# Mutating a nanobody against flagellar FliJ

The target is the flagellar protein FliJ from an unclassified Nitratiruptor, or possibly one domain of it.

Target sequence: MKKNSLQLFIKENKIQLDKLSNEKRELDVSIDELIAYKQSIIKNIDDLEKQTCQTLFEQIHTINFIRELKLNISKIDFQIEQLEQKKEYILQQMKELRAIKKAYEKLQEKMKKLQQKREEKHEEIMAEESYRFHTNKQ

Starting nanobody sequence: QVQLQESGGGLVQPGGSLRLSCAASGSVSNIFLMGWYRQVPGKERELVATILDNGSSWFADSARGRFTISRGNAKNTVYLQMNNLKPEDTAVYYCWSISIARGGGETWGQGTQVTVSS

Here is the predicted structure of the unmutated complex.
């Protein structure tokens, strides 16, 4: 009963680890996309800052347009931070599951070694009794 | 991935008008910003006009007062109306956009030639 439950738990643990690994990969892709998007907006701001303006009104309009772009960057930074926090949580869960898996694998190996010792001892007893049976005839 | 296709370029006399169009296709969600750059051979591309998804627009000094930029109803098409064209406006005009996309968020069209000549 406990041996079969241990084997099932190890299998379920591996399935959960694979699921968490896939979720992490999806988060990595989303974060990379947001970073690239942010960099494109930063490049546009750089281009706008290089522009010459003839009047104060044109200069103020450009500053306000850049301010709108910078507000969008702040939203992106907040989104990245939220995804990074979720990724850290997933990484911690994966770390815990790997530690549990290693512990159960060690227990499973100890049980195999104990069973092997029982089988080897049984084979020795049976071989001795067979040898005594055949040599005690006479 | 986003793809941009320009149209509307051509040959026009000084003082004439042209209307450039740019249509976005592919993965066209969340296009924050569209706009136009232009490039004269041997020079760097220069920003001409931009428009945000909320309708806010910006123009370079060389275009201000002569050019108008707008977005279509679905916000995935941008138009550049160019009036009172001058020989100095002769260039290849590139549509350009920023959106959430794998590989950079920035997309460029292939360009359309505008030639202003007598």
């Amino acid at each position: 009963m406990k041996k079969n439950s241990l084997q099932l738990f190890i299998k379920e643990n591996k399935i959960q680890l694979d699921k968490l690994s896939n979720e992490k990969r999806e988060l990595d892709v989303s974060i990379d996309e947001l970073i690239a998007y942010k960099q494109s907006i930063i490049k546009n701001i750089d281009d706008l800052e290089k522009q010459t303006c003839q009047t104060l009104f044109e200069q103020i309009h450009t500053i306000n347009f850049i301010r709108e772009l910078k507000l969008n960057i702040s939203k992106i930074d907040f989104q990245i931070e939220q995804l990074e926090q979720k990724k850290e949580y997933i990484l911690q869960q994966m770390k815990e599951l790997r530690a549990i898996k290693k512990a159960y694998e060690k227990l499973q190996e100890k049980m195999k070694k104990l069973q092997q010792k029982r089988e080897e001892k049984h084979e020795e007893i049976m071989a001795e009794e067979s040898y005594r049976f055949h040599t005690n005839k006479q | 991935q986003v793809q941009l296709q320009e149209s509307g370029g051509g040959l026009v006399q000084p003082g004439g008008s042209l209307r450039l169009s740019c249509a976005a296709s592919g993965s066209v969600s969340n296009i924050f910003l569209m706009g136009w750059y232009r490039q004269v051979p041997g020079k760097e591309r220069e920003l001409v006009a931009t428009i945000l998804d909320n309708g806010s627009s910006w123009f370079a000094d060389s275009a201000r007062g002569r050019f108008t930029i707008s977005r279509g109803n679905a916000k995935n098409t941008v138009y550049l109306q160019m009036n009172n064209l001058k020989p100095e406006d002769t260039a290849v005009y590139y549509c350009w956009s920023i959106s959430i996309a794998r590989g950079g968020g920035e997309t460029w069209g292939q360009g359309t030639q505008v030639t202003v000549s007598s």

The site is a mostly helical surface between target E33 and N72, where nonpolar and aromatic side chains such as Y37, I41, L48 and F65 lie among polar and charged ones. Residues are numbered sequentially along each chain, not by an antibody scheme. All structures here are predictions, and the effect of each mutation is likewise computed rather than measured. Each variant is made from the working design, the best one so far.

1. What happens with N54→S in CDR2 and G104→P in CDR3? Binder N54 hydrogen-bonds to target E68, while G104 only grazes target A36. The variant is a better predicted binder and becomes the working design. S54 keeps the hydrogen bond, P104 has no consistent contact, and binder L52 now also reaches target L69. The shorter serine may let CDR2 settle closer, or proline may stiffen CDR3, but neither mutation can be credited alone.

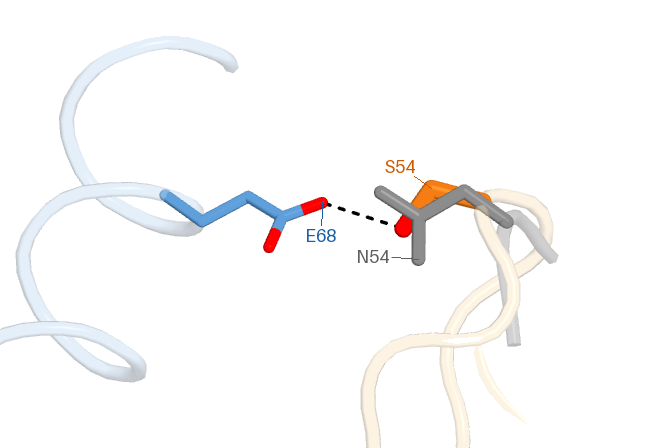
N54→S beside target E68, with the old side chain in gray, the new one in orange and target residues in blue. In every panel, a dashed line is a polar contact in that particular model; the text counts only contacts that most of the models share.

2. How does L52→Y fare in CDR2, where the leucine rests against target F65, E68 and L69? It scores far below the working design and is dropped. The nanobody can no longer be placed on the target with confidence. Leucine probably fills a space that cannot take a longer, rigid ring with a polar tip.

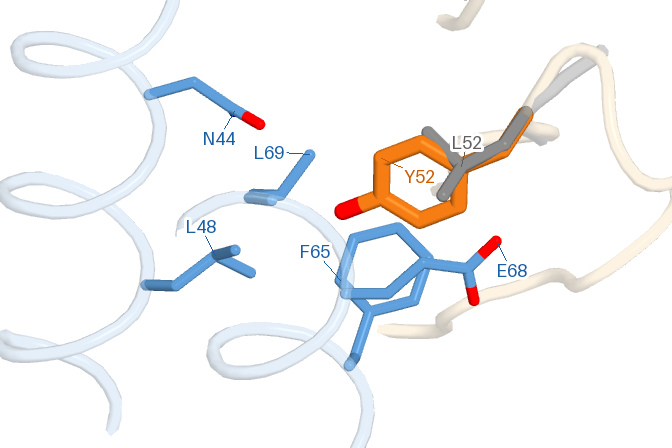
L52→Y laid onto the earlier design's pose, with target F65, E68 and L69.

3. What comes of pairing S56→Y in CDR2 with R102→L in CDR3? Binder S56 lies against target F65 and hydrogen-bonds to E68, and R102 makes slight contact with target E33. The pair is computed to be highly unfavorable and is not kept. There is no reliable pose to inspect. Tyrosine may be too long to reproduce serine's hydrogen bond, and leucine removes a positive charge near a glutamate, so either could be responsible.

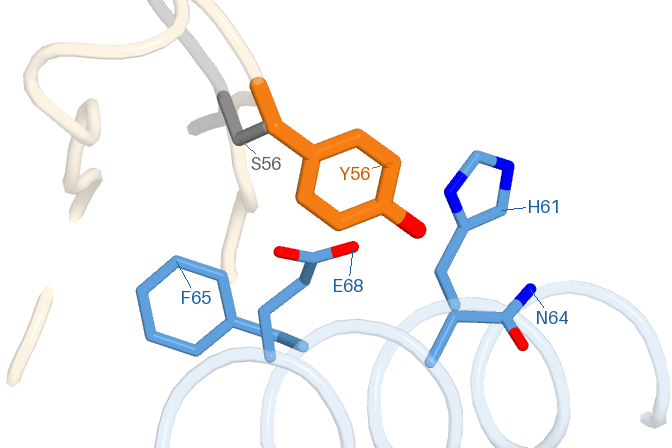
S56→Y with target H61, N64, F65 and E68.

4. What is the effect of F32→Y in CDR1 with A101→T in CDR3? Binder F32 sits among target Y37, I41, L69 and N72, whereas A101 just brushes target E33. This variant scores above the working design, and both mutations are carried forward. The new residues touch the same partners as the old, so the contacts do not explain the gain. Tyrosine keeps the ring while adding a hydroxyl, and threonine may restrict the loop, but their contributions cannot be separated.

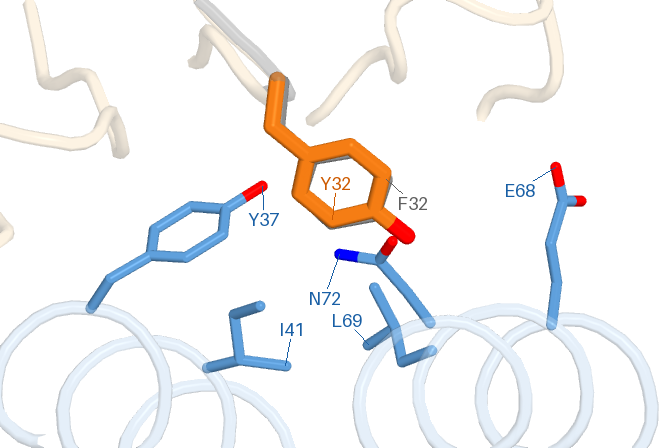
F32→Y among target Y37, I41, L69 and N72.

5. What if Y32→F restores the original ring while S56→L changes CDR2? Binder Y32 contacts target Y37, I41, L69 and N72, and S56 touches target F65 and hydrogen-bonds to E68. The result is a poorer predicted binder, so Y32 and S56 stay. F32 keeps the same neighbors and L56 still meets F65, but leucine's side chain cannot hydrogen-bond to E68. Binder S54 also loses its bond to E68, L52 loses target L69, and R102 loses a salt bridge to target E33. Disruption of the serine pair around E68 is a plausible cause, though the reversal at position 32 may contribute.

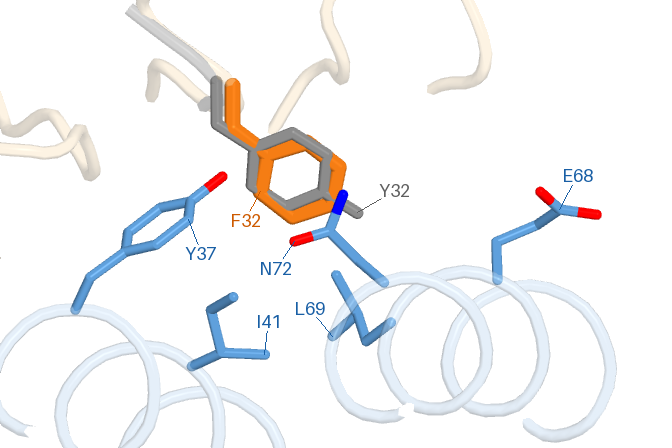
Y32→F among target Y37, I41, L69 and N72.

6. How does CDR3 respond to R102→P, given that the arginine forms a salt bridge with target E33 in the working design? The variant is expected to be a much weaker binder and is set aside. Its placement on the target is uncertain. Proline removes the charge and also constrains the backbone, so the cost may come from the lost ion pair, a reshaped loop or both.

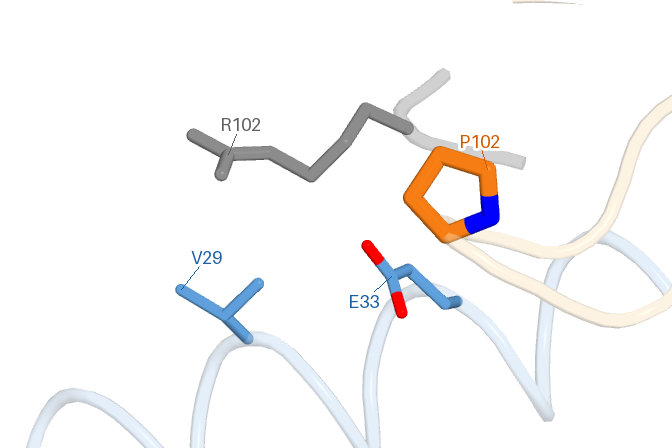
R102→P laid onto the earlier design's pose, with target V29 and E33.

7. What do T50→Y in CDR2 and G103→L in CDR3 do together? Binder T50 presses against target F65, and G103 lightly touches target A36. The variant scores far below the working design, which stands. No dependable complex emerges. Tyrosine may crowd F65, or the loop may need the backbone freedom that glycine allows.

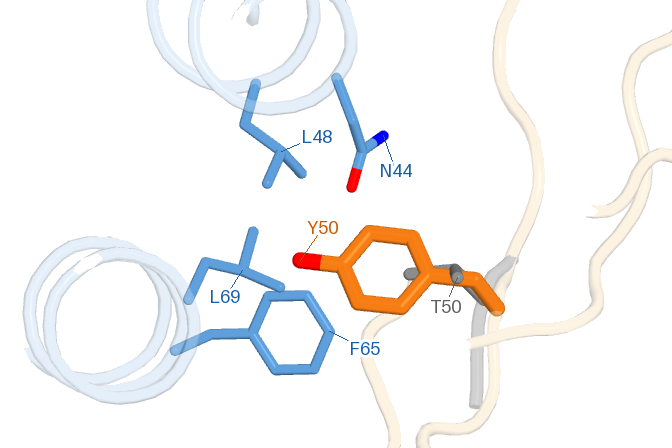
T50→Y laid onto the earlier design's pose, with target N44, L48, F65 and L69.

8. What about L33→R in CDR1, where the leucine has only glancing contact with target N44 and L69? This mutation is computed to be strongly unfavorable and is discarded. The prediction settles on no clear pose. Arginine is long and charged, and it may find too little room here, with neither of those neighbors offering an opposite charge.

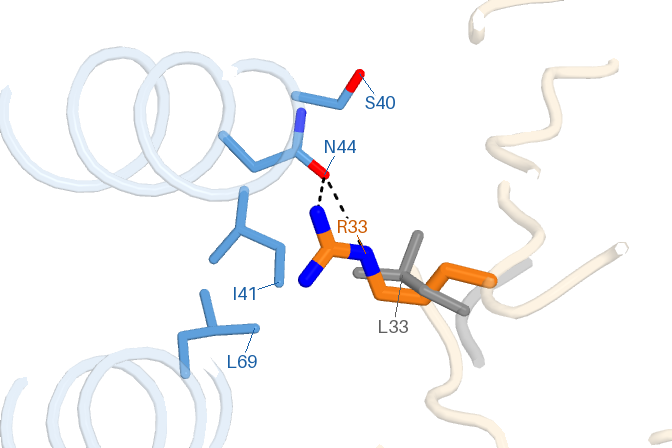
L33→R with target S40, I41, N44 and L69.

9. How do S57→N in CDR2 and I98→L in CDR3 turn out? Binder S57 has a backbone hydrogen bond with target H61, and I98 nestles against target Y37, S40 and I41. The variant is a far poorer predicted binder and is not carried forward. Its pose is too uncertain for new contacts to be read. Leucine matches isoleucine in size but branches at a different carbon, which may spoil the fit against the helix. Asparagine could equally disturb the backbone near H61.

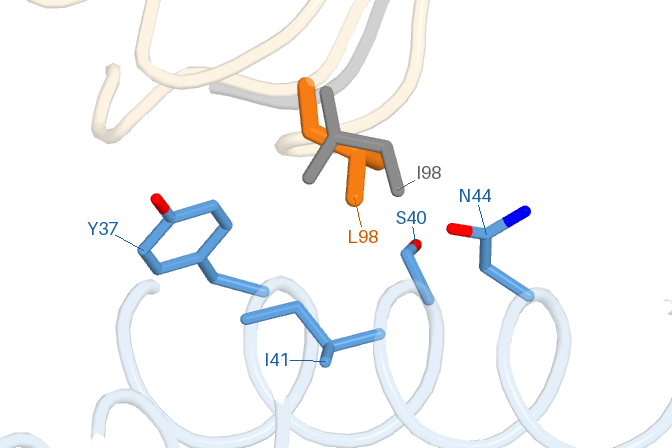
I98→L with target Y37, S40, I41 and N44.

10. What follows from S57→T together with I100→L in CDR3? Binder S57 makes its backbone hydrogen bond with target H61, and I100 leans on target Y37. The pair scores far below the working design and is dropped. The nanobody's position is left unresolved. Both mutations preserve chemical character while changing branching, which suggests that shape matters at one or both positions.

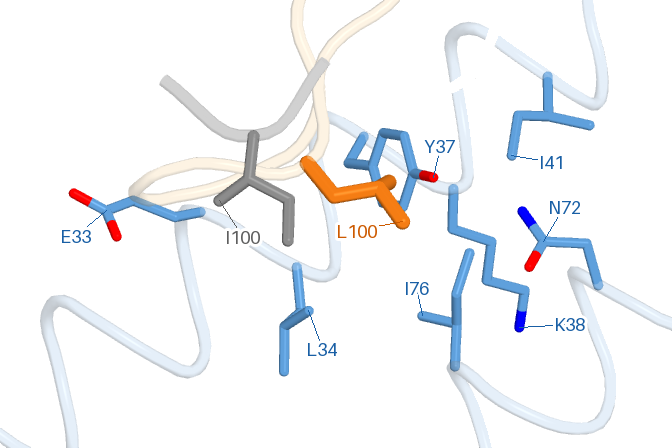
I100→L laid onto the earlier design's pose, with target residues including L34, Y37 and I41.

11. What results when I98→E and I100→T enter CDR3 together? Both isoleucines contact target Y37, and I98 also meets target S40 and I41. A much weaker binder is expected, so the isoleucines remain. No trustworthy pose is found. Putting a charge and a smaller polar group against this largely nonpolar patch probably sacrifices hydrophobic contact, although the share of each mutation is unknown.

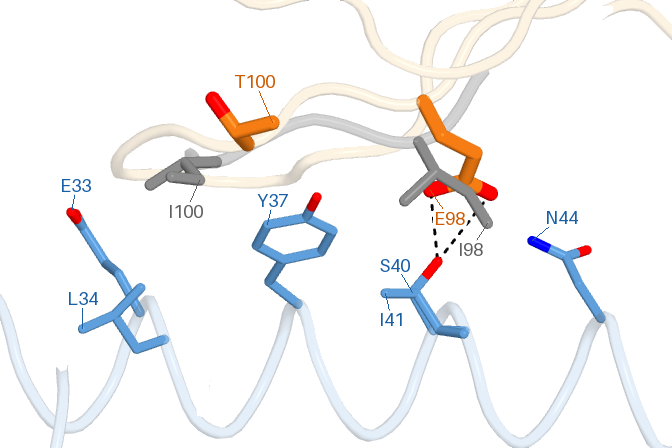
I98→E and I100→T with target L34, Y37, S40 and I41.

12. What does W58→M do in CDR2? The tryptophan lies across target L48, Q51, T62 and F65 and hydrogen-bonds to T62. The mutation is computed to be highly unfavorable, and W58 is retained. M58 touches target L48, H61, T62 and F65 but lacks the hydrogen bond. Elsewhere, binder L47 gains contact with target D47, and binder D61 leaves the like-charged target E58 and engages Q51. Binder L52 loses target L69, and S56 loses its bond to target E68. The broad, rigid indole seems to seat CDR2 in a way that flexible methionine cannot, despite the new contacts.

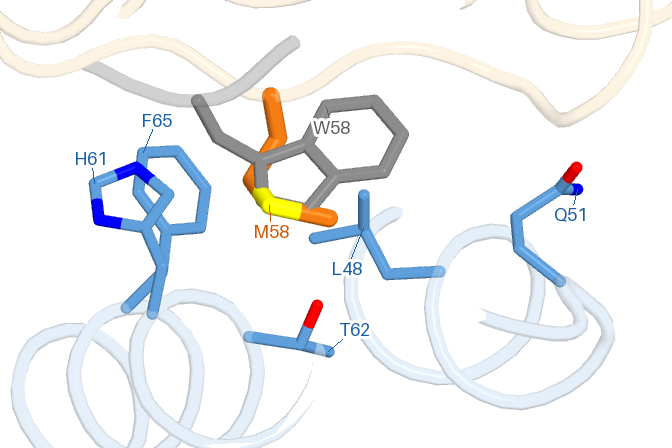
W58→M with target L48, Q51, H61, T62 and F65.

13. How does Y32→W fare in CDR1, where the tyrosine is surrounded by target Y37, I41, L69 and N72? It gives a far poorer predicted binder, leaving the working design unchanged. The complex cannot be modelled with confidence. Phenylalanine and tyrosine both fit this spot, so tryptophan's double ring is probably too bulky.

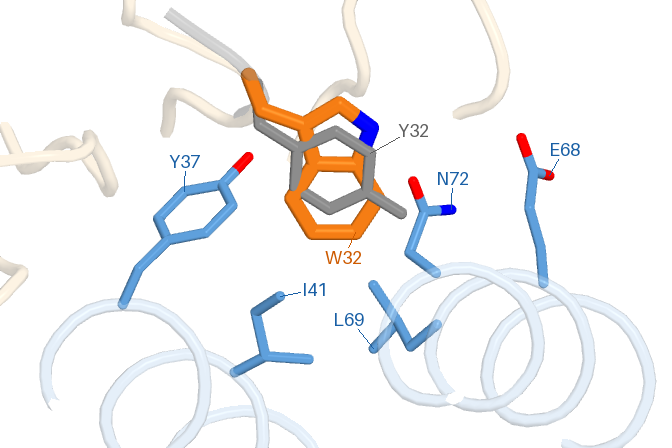
Y32→W among target Y37, I41, L69 and N72.

14. What happens when CDR3 takes R102→V and G105→W? Binder R102 forms the salt bridge with target E33, and G105 skims target A36, Y37 and S40. The variant scores far below the working design and is not kept. It has no well-defined pose. Valine cannot pair with E33, and tryptophan may collide with the helix that glycine passes closely, so either mutation could account for the result.

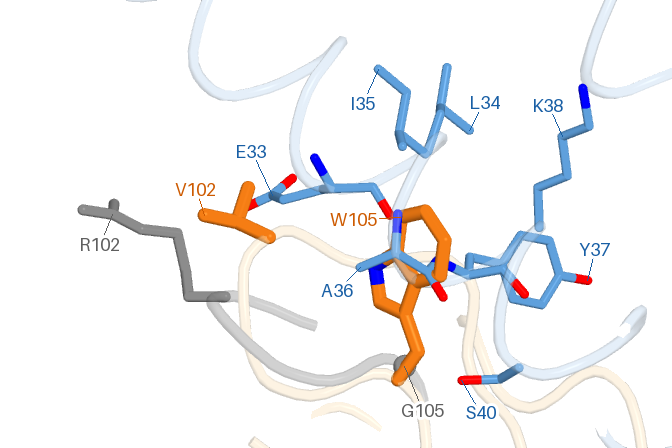
G105→W and R102→V laid onto the earlier design's pose, with target E33, A36, Y37 and S40.

15. What is the effect of L33→Q in CDR1, where the leucine makes only marginal contact with target N44 and L69? The variant is expected to be a stronger binder and becomes the working design. Q33 forms a hydrogen bond to N44. A neutral amide probably suits this polar neighbor better than leucine does, without the length and charge of arginine.

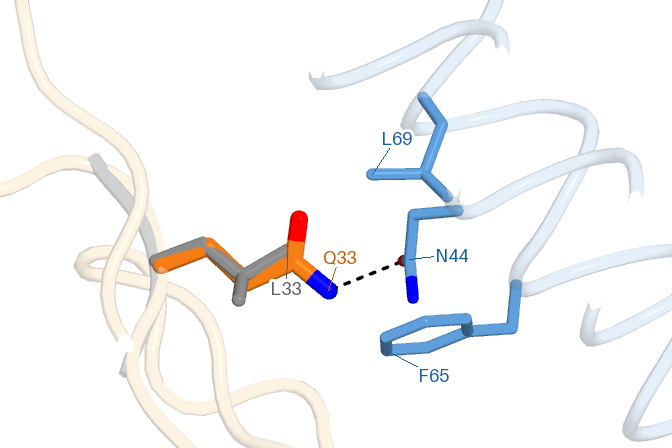
L33→Q with target N44, F65 and L69.

The best design overall carries F32→Y, L33→Q, N54→S, A101→T and G104→P. It is a far better predicted binder than the starting nanobody, and its interface is modelled with confidence.

Final sequence: QVQLQESGGGLVQPGGSLRLSCAASGSVSNIYQMGWYRQVPGKERELVATILDSGSSWFADSARGRFTISRGNAKNTVYLQMNNLKPEDTAVYYCWSISITRGPGETWGQGTQVTVSS

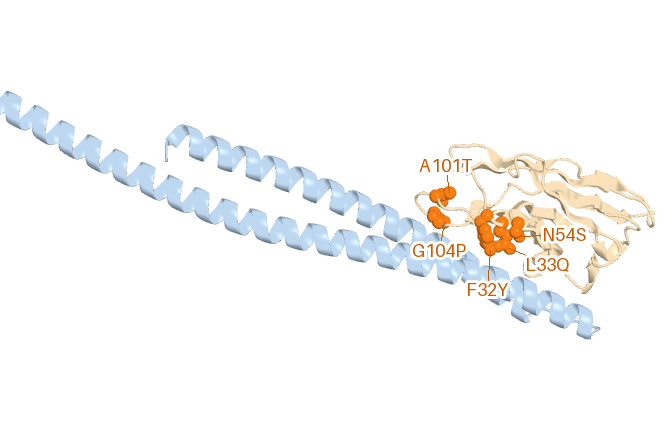
The final complex, with the target in pale blue, the binder in pale orange and the side chains that differ from the start as orange spheres.

What does this target want from a binder? The predictions favor closely fitted side chains over two largely nonpolar patches. Around target Y37 and I41, these are a single aromatic ring at binder position 32 and isoleucines at 98 and 100. Around target L48, F65 and L69, they are binder T50, L52 and W58, with framework L47 alongside.

The favored polar contacts are a neutral amide at binder position 33 for target N44, which binder W96 also touches, and small hydrogen-bonding residues at 54 and 56 for target E68. Binder Y37 hydrogen-bonds to target D47, and binder R64 and E106 form salt bridges with target E58 and K43 respectively, although no variant tests these three. Arginine also appears preferable at binder position 102, even though its salt bridge is not among the final design's main contacts.

The predictions argue against larger rings at binder positions 32 and 52, arginine at 33, methionine at 58 and proline at 102. Less certainly, because the mutations come in pairs, they also disfavor added bulk at 50, 56, 103 and 105, and replacing S57, I98 or I100, even with close chemical relatives.